# Antibody variants against a Bacillota anti-sigma factor antagonist

The target was an anti-sigma factor antagonist from Bacillota: MNVTERTVGDIAIVAIEGRLDANTSGVLEGTFVQLVEQGRTKFIFNLSKLDYVSSAGLRILLVAAKKMKALKGSLALIEMTDNVREVFDMSGFSAIFSIYATEAEATQALSE

The starting antibody Fv, numbered sequentially along each chain: VH: EVQLVQSGAEVKKPGESLKISCKGSGYTSTLFFIGWVRQMPGKGLEWMGDILLANSRAYYSEKFKVQVTISADKSISTAYLQWSSLKASDTAMYYCAREELKNTPYLLYWGQGTLVTVSS VL: DIVMTQTPLSLSVTPGQPASISCRSSQSLVNMLDGDDLHWYLQKPGQSPQLLIYEASNRFEGVPDRFSGSGSGTDFTLKISRVEAEDVGVYYCMQSLQEPYTFGQGTKVEIK

This is the structural model for those sequences.
Amino acid sequence: MNVTERTVGDIAIVAIEGRLDANTSGVLEGTFVQLVEQGRTKFIFNLSKLDYVSSAGLRILLVAAKKMKALKGSLALIEMTDNVREVFDMSGFSAIFSIYATEAEATQALSE
Amino acid sequence: EVQLVQSGAEVKKPGESLKISCKGSGYTSTLFFIGWVRQMPGKGLEWMGDILLANSRAYYSEKFKVQVTISADKSISTAYLQWSSLKASDTAMYYCAREELKNTPYLLYWGQGTLVTVSS
Amino acid sequence: DIVMTQTPLSLSVTPGQPASISCRSSQSLVNMLDGDDLHWYLQKPGQSPQLLIYEASNRFEGVPDRFSGSGSGTDFTLKISRVEAEDVGVYYCMQSLQEPYTFGQGTKVEIK
Repeated sequence: MNVTERTVGDIAIVAIEGRLDANTSGVLEGTFVQLVEQGRTKFIFNLSKLDYVSSAGLRILLVAAKKMKALKGSLALIEMTDNVREVFDMSGFSAIFSIYATEAEATQALSE
Repeated sequence: EVQLVQSGAEVKKPGESLKISCKGSGYTSTLFFIGWVRQMPGKGLEWMGDILLANSRAYYSEKFKVQVTISADKSISTAYLQWSSLKASDTAMYYCAREELKNTPYLLYWGQGTLVTVSS
Repeated sequence: DIVMTQTPLSLSVTPGQPASISCRSSQSLVNMLDGDDLHWYLQKPGQSPQLLIYEASNRFEGVPDRFSGSGSGTDFTLKISRVEAEDVGVYYCMQSLQEPYTFGQGTKVEIK
């Protein structure tokens, strides 16, 4: 699993590639914690290259959403594949997260 | 031990400006909010707003939004509450408090308070 | 704004007797991610407020076990099983579900 990061304005854009599960979630968590410690409170997680998410992976995303709520920040998820979207829908997680099709839509929503 | 030390009591006249401070000890992280709470004489507690030290972003109760400015200097772990023009109705005790950030904010550590008296 | 209503506003208690303070919110305080965003504080005479109970029922470290919090949704209760002289002061409930965070009016507890 690979995690890359870039910045647009005050928004951190984190791209996640491969599988998000109990064995790989530490990479995402470490990157997220580092950015949060720098004072980042606006995030977009790009899921376009995320092939698989387990229940442990969903838990890490939930922890990130909880942290952003506590910091009065924002977390958006973009570009989900059909497989990942189905997992979110069946788990009831679609109602918890701000989900957009594109980075442009998410950037506009988080800029306000 | 986390401690919040506020600046001393102030006696002011209507129309004067004022900036009071709240200095925290402990420098392991700036990832916390400092909130400001007003207590008018003989009255209860009112949350005025808070600020995240890490990015200096302030949030206000609508009641206080145009009356005060909340700011911070994270390099010295200090938050500020500031009036551009005091009114007699600003006479109160002002507390700062550190907000804990587990699942939901709650006011864990409180400063000793700063008494502000505004009278002609 | 969420209105917090405490009853009674004043209690006069014989030492060793129980005390009970009610706090009612104008809307449910249940957090979407579980838990209730309701907290209890004590302001002893001449002192800053101090935390007693967080998230409705969790006693803060060092708070005596004679203090307990209960309730959920809109109705919350703080109980003192045996009131002691050091428990004198004004008790406040506070909600942190949404900004502005709001306090109840306070309940003054005295020894008679």

All structures and binding effects described here came from computation, not measurement.

## The heavy-chain loops and their light-chain partners

When VH L101P was made in the starting design, predicted binding stayed put. The leucine, in CDR-H3, had only grazed target A70 and L71. Proline settled against target L71, and nearby VH N103 picked up a contact with target K66. The closer fit brought no clear benefit, and the starting design remained the best design so far.

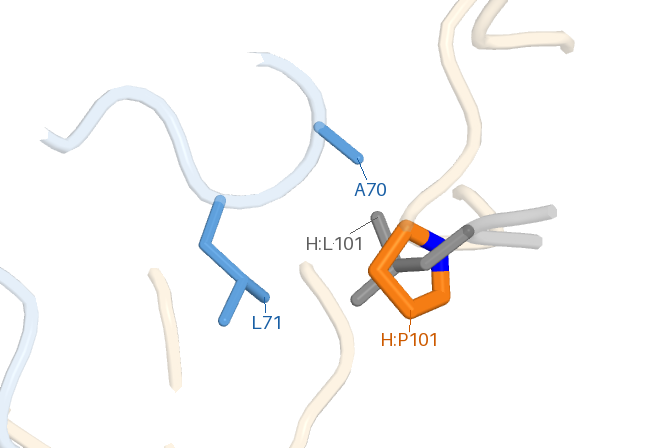
VH L101P, with the old side chain in gray, the new one in orange, and target A70 and L71 in blue. In every panel, a dashed line is a polar contact in that particular model; the discussion ignores those that don't recur across predictions.

VH Y59F + VL L33V: a better binder, by prediction. In CDR-H2, VH Y59 had lain against target K72 and hydrogen-bonded to its backbone. Phenylalanine kept the packing but had no hydroxyl to offer, and VH R57 now bonded to that backbone instead. In CDR-L1, valine rested on target K66 as leucine had. The exchange of hydrogen-bond partners may have helped, but neither mutation could be credited separately. Both were carried forward.

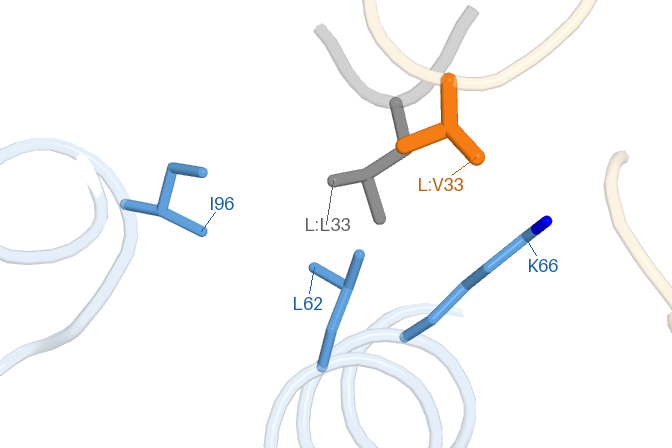
VL L33V, shown with target L62, K66 and I96.

In the VH F59M + VL Y101F candidate, modelled binding was far weaker than in the best design so far. VH F59 had packed against target K72, while VL Y101 in CDR-L3 had just brushed the same lysine. The new complex could not be modelled reliably, so its contacts were unknown. Trading a flat ring for a flexible chain while removing a nearby hydroxyl may have loosened the enclosure around that lysine. Neither mutation was kept.

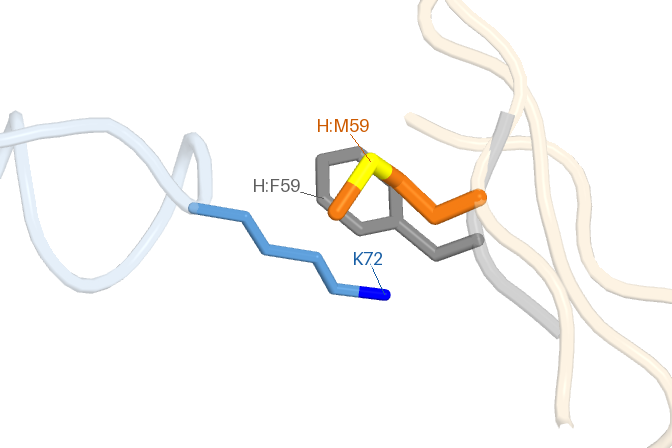
VH F59M beside target K72.

Making VH T104G left computed binding about where it was. Neither threonine nor glycine at this CDR-H3 position made a lasting contact with the target. Glycine gives a backbone more freedom, but here that apparently mattered little, and the threonine stayed.

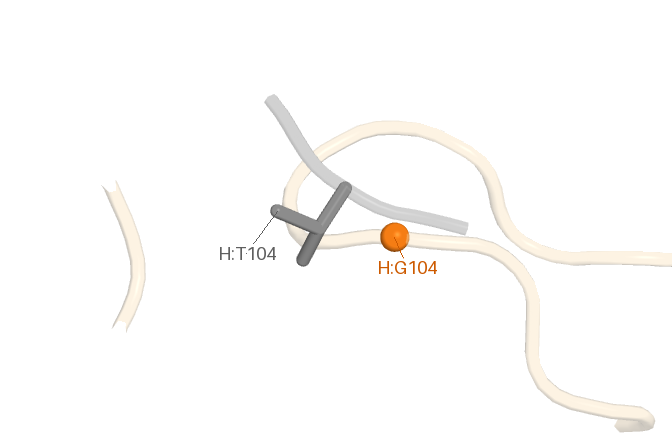
VH T104G, with no target residue near enough to be drawn.

VL Y101L: no real change in predicted binding. The tyrosine's contact with target K72 had been marginal, and leucine made no persistent contact. Both ring and hydroxyl thus seemed dispensable in this background. That cast suspicion on VH F59M in the earlier pair, although leucine was an imperfect stand-in for phenylalanine. The tyrosine was retained.

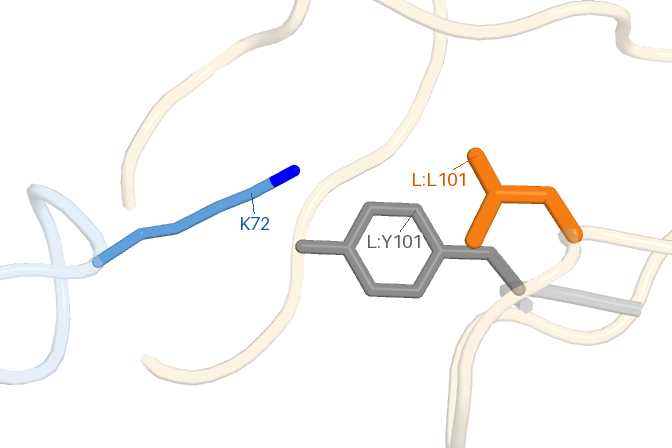
VL Y101L near target K72.

## Around target K66 and K72

In the VL V33W candidate, the predicted hold on the target was stronger than in the best design so far. Valine had touched only target K66, whereas tryptophan also reached target L62, a helical turn away. Its broad indole probably covered more nonpolar surface, spanning the leucine and the hydrocarbon stem of the lysine. The mutation was carried forward.

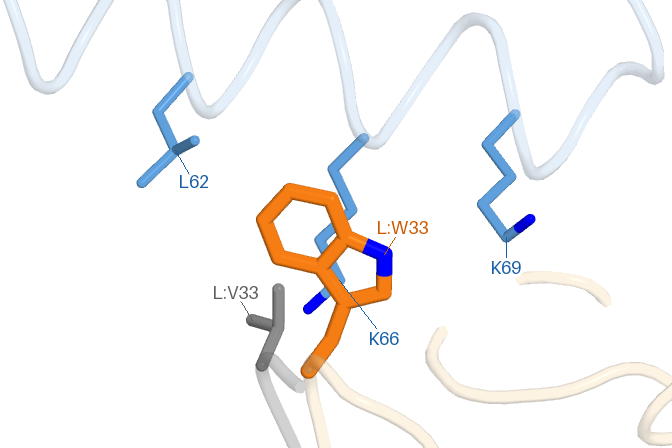
VL V33W with target L62, K66 and K69.

When VH D50W was introduced, predicted binding fell steeply. This CDR-H2 aspartate had formed a salt bridge with target K72, and tryptophan could only lean against the lysine. The surroundings rearranged: VH E99 paired with target K72, and VH R57 hydrogen-bonded to the backbone of target L71. Meanwhile VH L52 came away from target L71, and VH F59 and VL E99 lost their packing against target K72. The substitute salt bridge evidently did not compensate, perhaps because the bulky ring crowded a closely fitted site. The aspartate stayed.

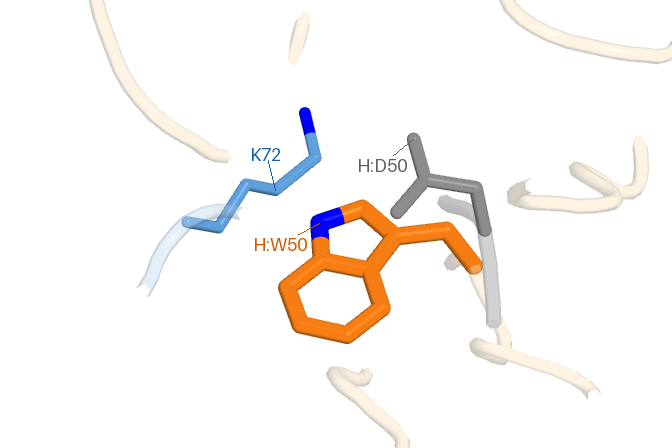
VH D50W next to target K72.

VL W33K: a worse binder in the model. Lysine gave up the indole's packing on target L62 and K66, instead touching target I96 and hydrogen-bonding to the backbone of target G92. Contacts shifted across the interface. VH L101 met target A70, VL M32 met target L62, and VL N31 bonded to target K69, but VH N55 lost its hold on target G39 and T41. Removing the ring and placing a positive charge near target K66 plausibly pushed the antibody into a less favorable position. Tryptophan was kept.

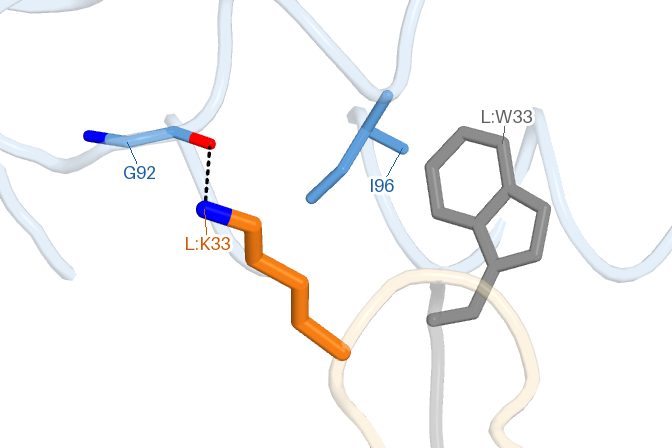
VL W33K with target G92 and I96, the previous binder superimposed on the new pose.

In the VL D34T candidate, computed binding was about as strong as in the best design so far. The CDR-L1 aspartate had made a salt bridge with target K66, and threonine found no stable partner. Ion pairs open to solvent often contribute little, because water satisfies the separated charges nearly as well, and that may have applied here. The mutation was not adopted.

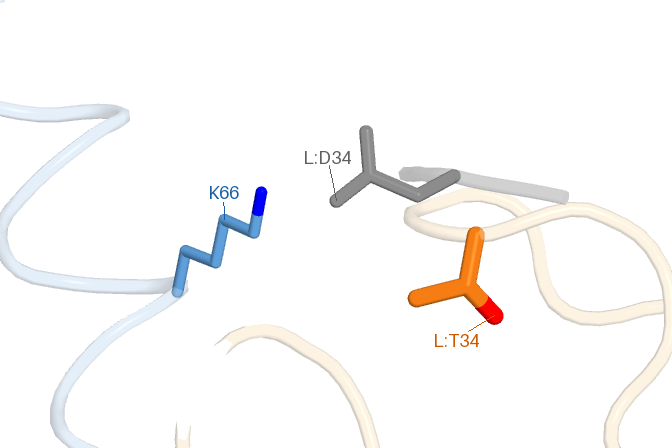
VL D34T alongside target K66.

## The heavy-chain footprint

With VH R57K + VH F59I in place, expected binding dropped sharply. The arginine had hydrogen-bonded to target T41 and the backbone of target K72, while the phenylalanine lay against that lysine. No trustworthy model of the new complex emerged. Lysine keeps arginine's charge but lacks its forked array of hydrogen-bond donors, and branched isoleucine cannot present a flat face, so either mutation could have been responsible. As with VH F59M, loss of the ring accompanied a large decline without being tested alone. Both mutations were set aside.

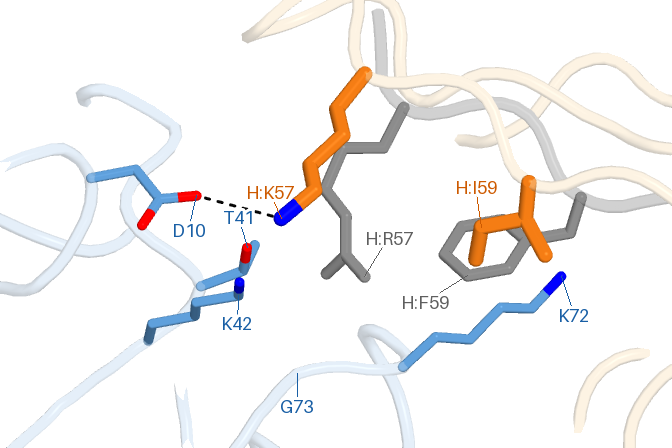
VH R57K + VH F59I, shown with target D10, T41, K42, K72 and G73.

VH L31D + VL Y101I: a far worse binder, as predicted binding went. VH L31 in CDR-H1 had rested on target V36 and E37, while VL Y101 only skimmed target K72. This candidate's placement was too uncertain to read contacts from. Since leucine had been tolerated at VL 101, the aspartate was the likelier cause: it would put a negative charge beside a nonpolar valine and an acidic glutamate. An effect of the isoleucine could not be excluded, and neither mutation went forward.

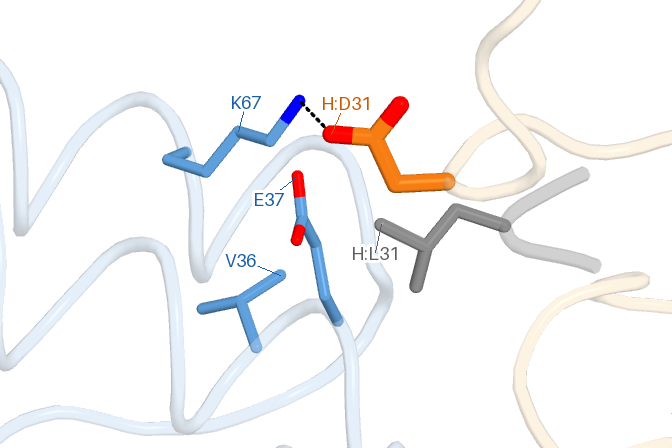
VH L31D with target V36, E37 and K67.

In the VH L101P candidate, now built on VH F59 and VL W33, modelled binding was stronger than in the best design so far. As before, proline turned a glancing contact with target A70 and L71 into packing on L71, and VH N103 came against target K66. Proline may have steadied CDR-H3 in a shape that paid off only alongside the intervening mutations, but the contacts did not explain the different outcomes. This time it was carried forward.

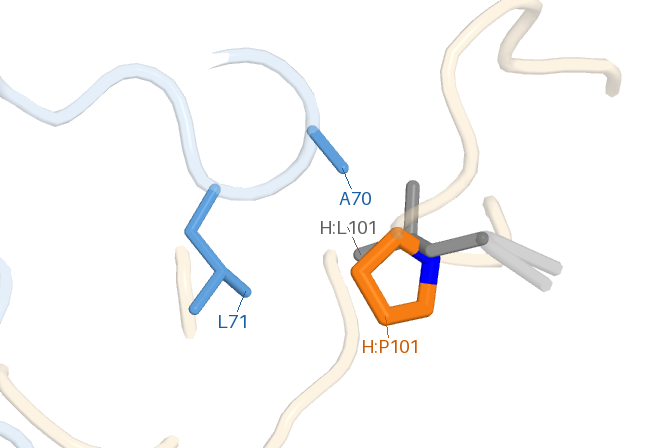
VH L101P beside target A70 and L71.

When VH R57D was made, predicted binding went down. Arginine had hydrogen-bonded to the backbone of target K72, whereas the shorter aspartate scarcely reached target T41. VL Y101 also lost a hydrogen bond it had been making to target K72. An acid might have seemed a good match for nearby target K42, but reach and hydrogen-bond donation apparently counted for more. The arginine stayed.

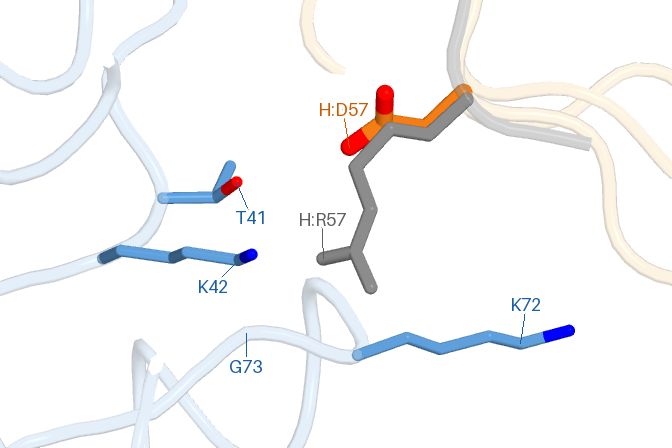
VH R57D among target T41, K42, K72 and G73.

VH N103T: a better binder, by computation. Asparagine at this CDR-H3 position had touched target K66, and threonine lay against both K66 and K69 on that helix. Its methyl group probably suited the lysines' hydrocarbon stems better than a polar amide did. The mutation was kept.

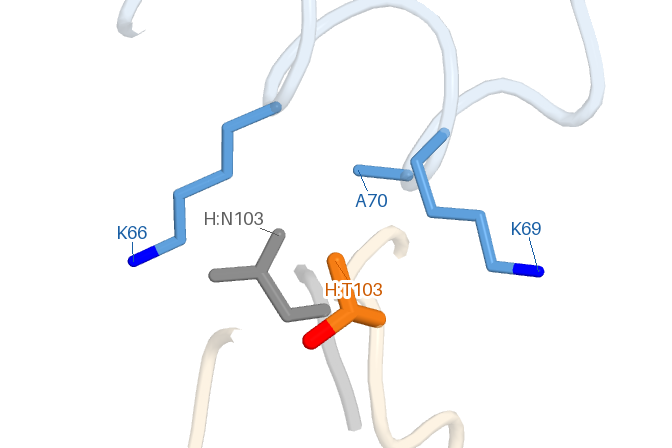
VH N103T with target K66, K69 and A70.

## The whole interface

The best design overall carried VH Y59F + VH L101P + VH N103T + VL L33W relative to the start. It was predicted to bind far better than the starting design, and its interface was modelled with confidence.

Its sequence was: VH: EVQLVQSGAEVKKPGESLKISCKGSGYTSTLFFIGWVRQMPGKGLEWMGDILLANSRAFYSEKFKVQVTISADKSISTAYLQWSSLKASDTAMYYCAREEPKTTPYLLYWGQGTLVTVSS VL: DIVMTQTPLSLSVTPGQPASISCRSSQSLVNMWDGDDLHWYLQKPGQSPQLLIYEASNRFEGVPDRFSGSGSGTDFTLKISRVEAEDVGVYYCMQSLQEPYTFGQGTKVEIK

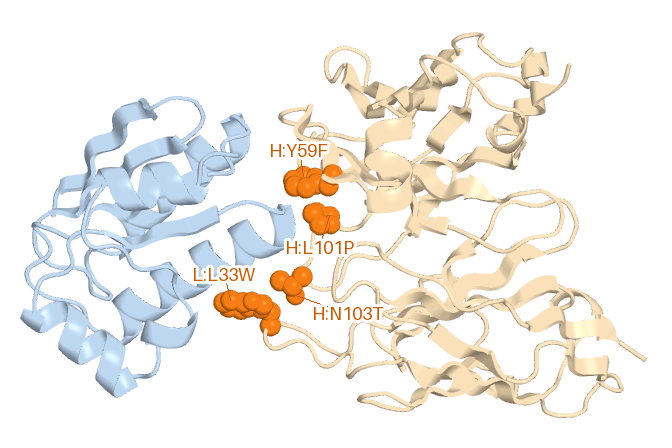
The final complex, with the target in pale blue, the binder in pale orange, and side chains that differ from the start as orange spheres.

The predictions favored a binder that surrounded target K72, with acids at VH 50 and VL 99 for its charge and aromatic rings at VH 33 and VH 59 for packing. Beside it, target L71 took the nonpolar surfaces of VH F33, L52 and P101. Hydrogen bonds ran from VH N55 to target G39 and T41, and from the long VH R57 to target T41 and the K72 backbone, while hydrophobic VH L31 covered target V36.

Along the helix bearing target K66, the predictions favored packing over added charge: a large aromatic at VL 33, against target L62, A65 and K66 and the neighboring I96, and a compact threonine at VH 103. VH 104, VL 34 and VL 101 each tolerated the single mutation tried there.

The predictions argued against bulk in place of the VH 50 acid, lysine at VL 33 and aspartate at VH 57. Less certainly, since the evidence came from paired mutations, they also disfavored losing the ring at VH 59 or placing an acid at VH 31.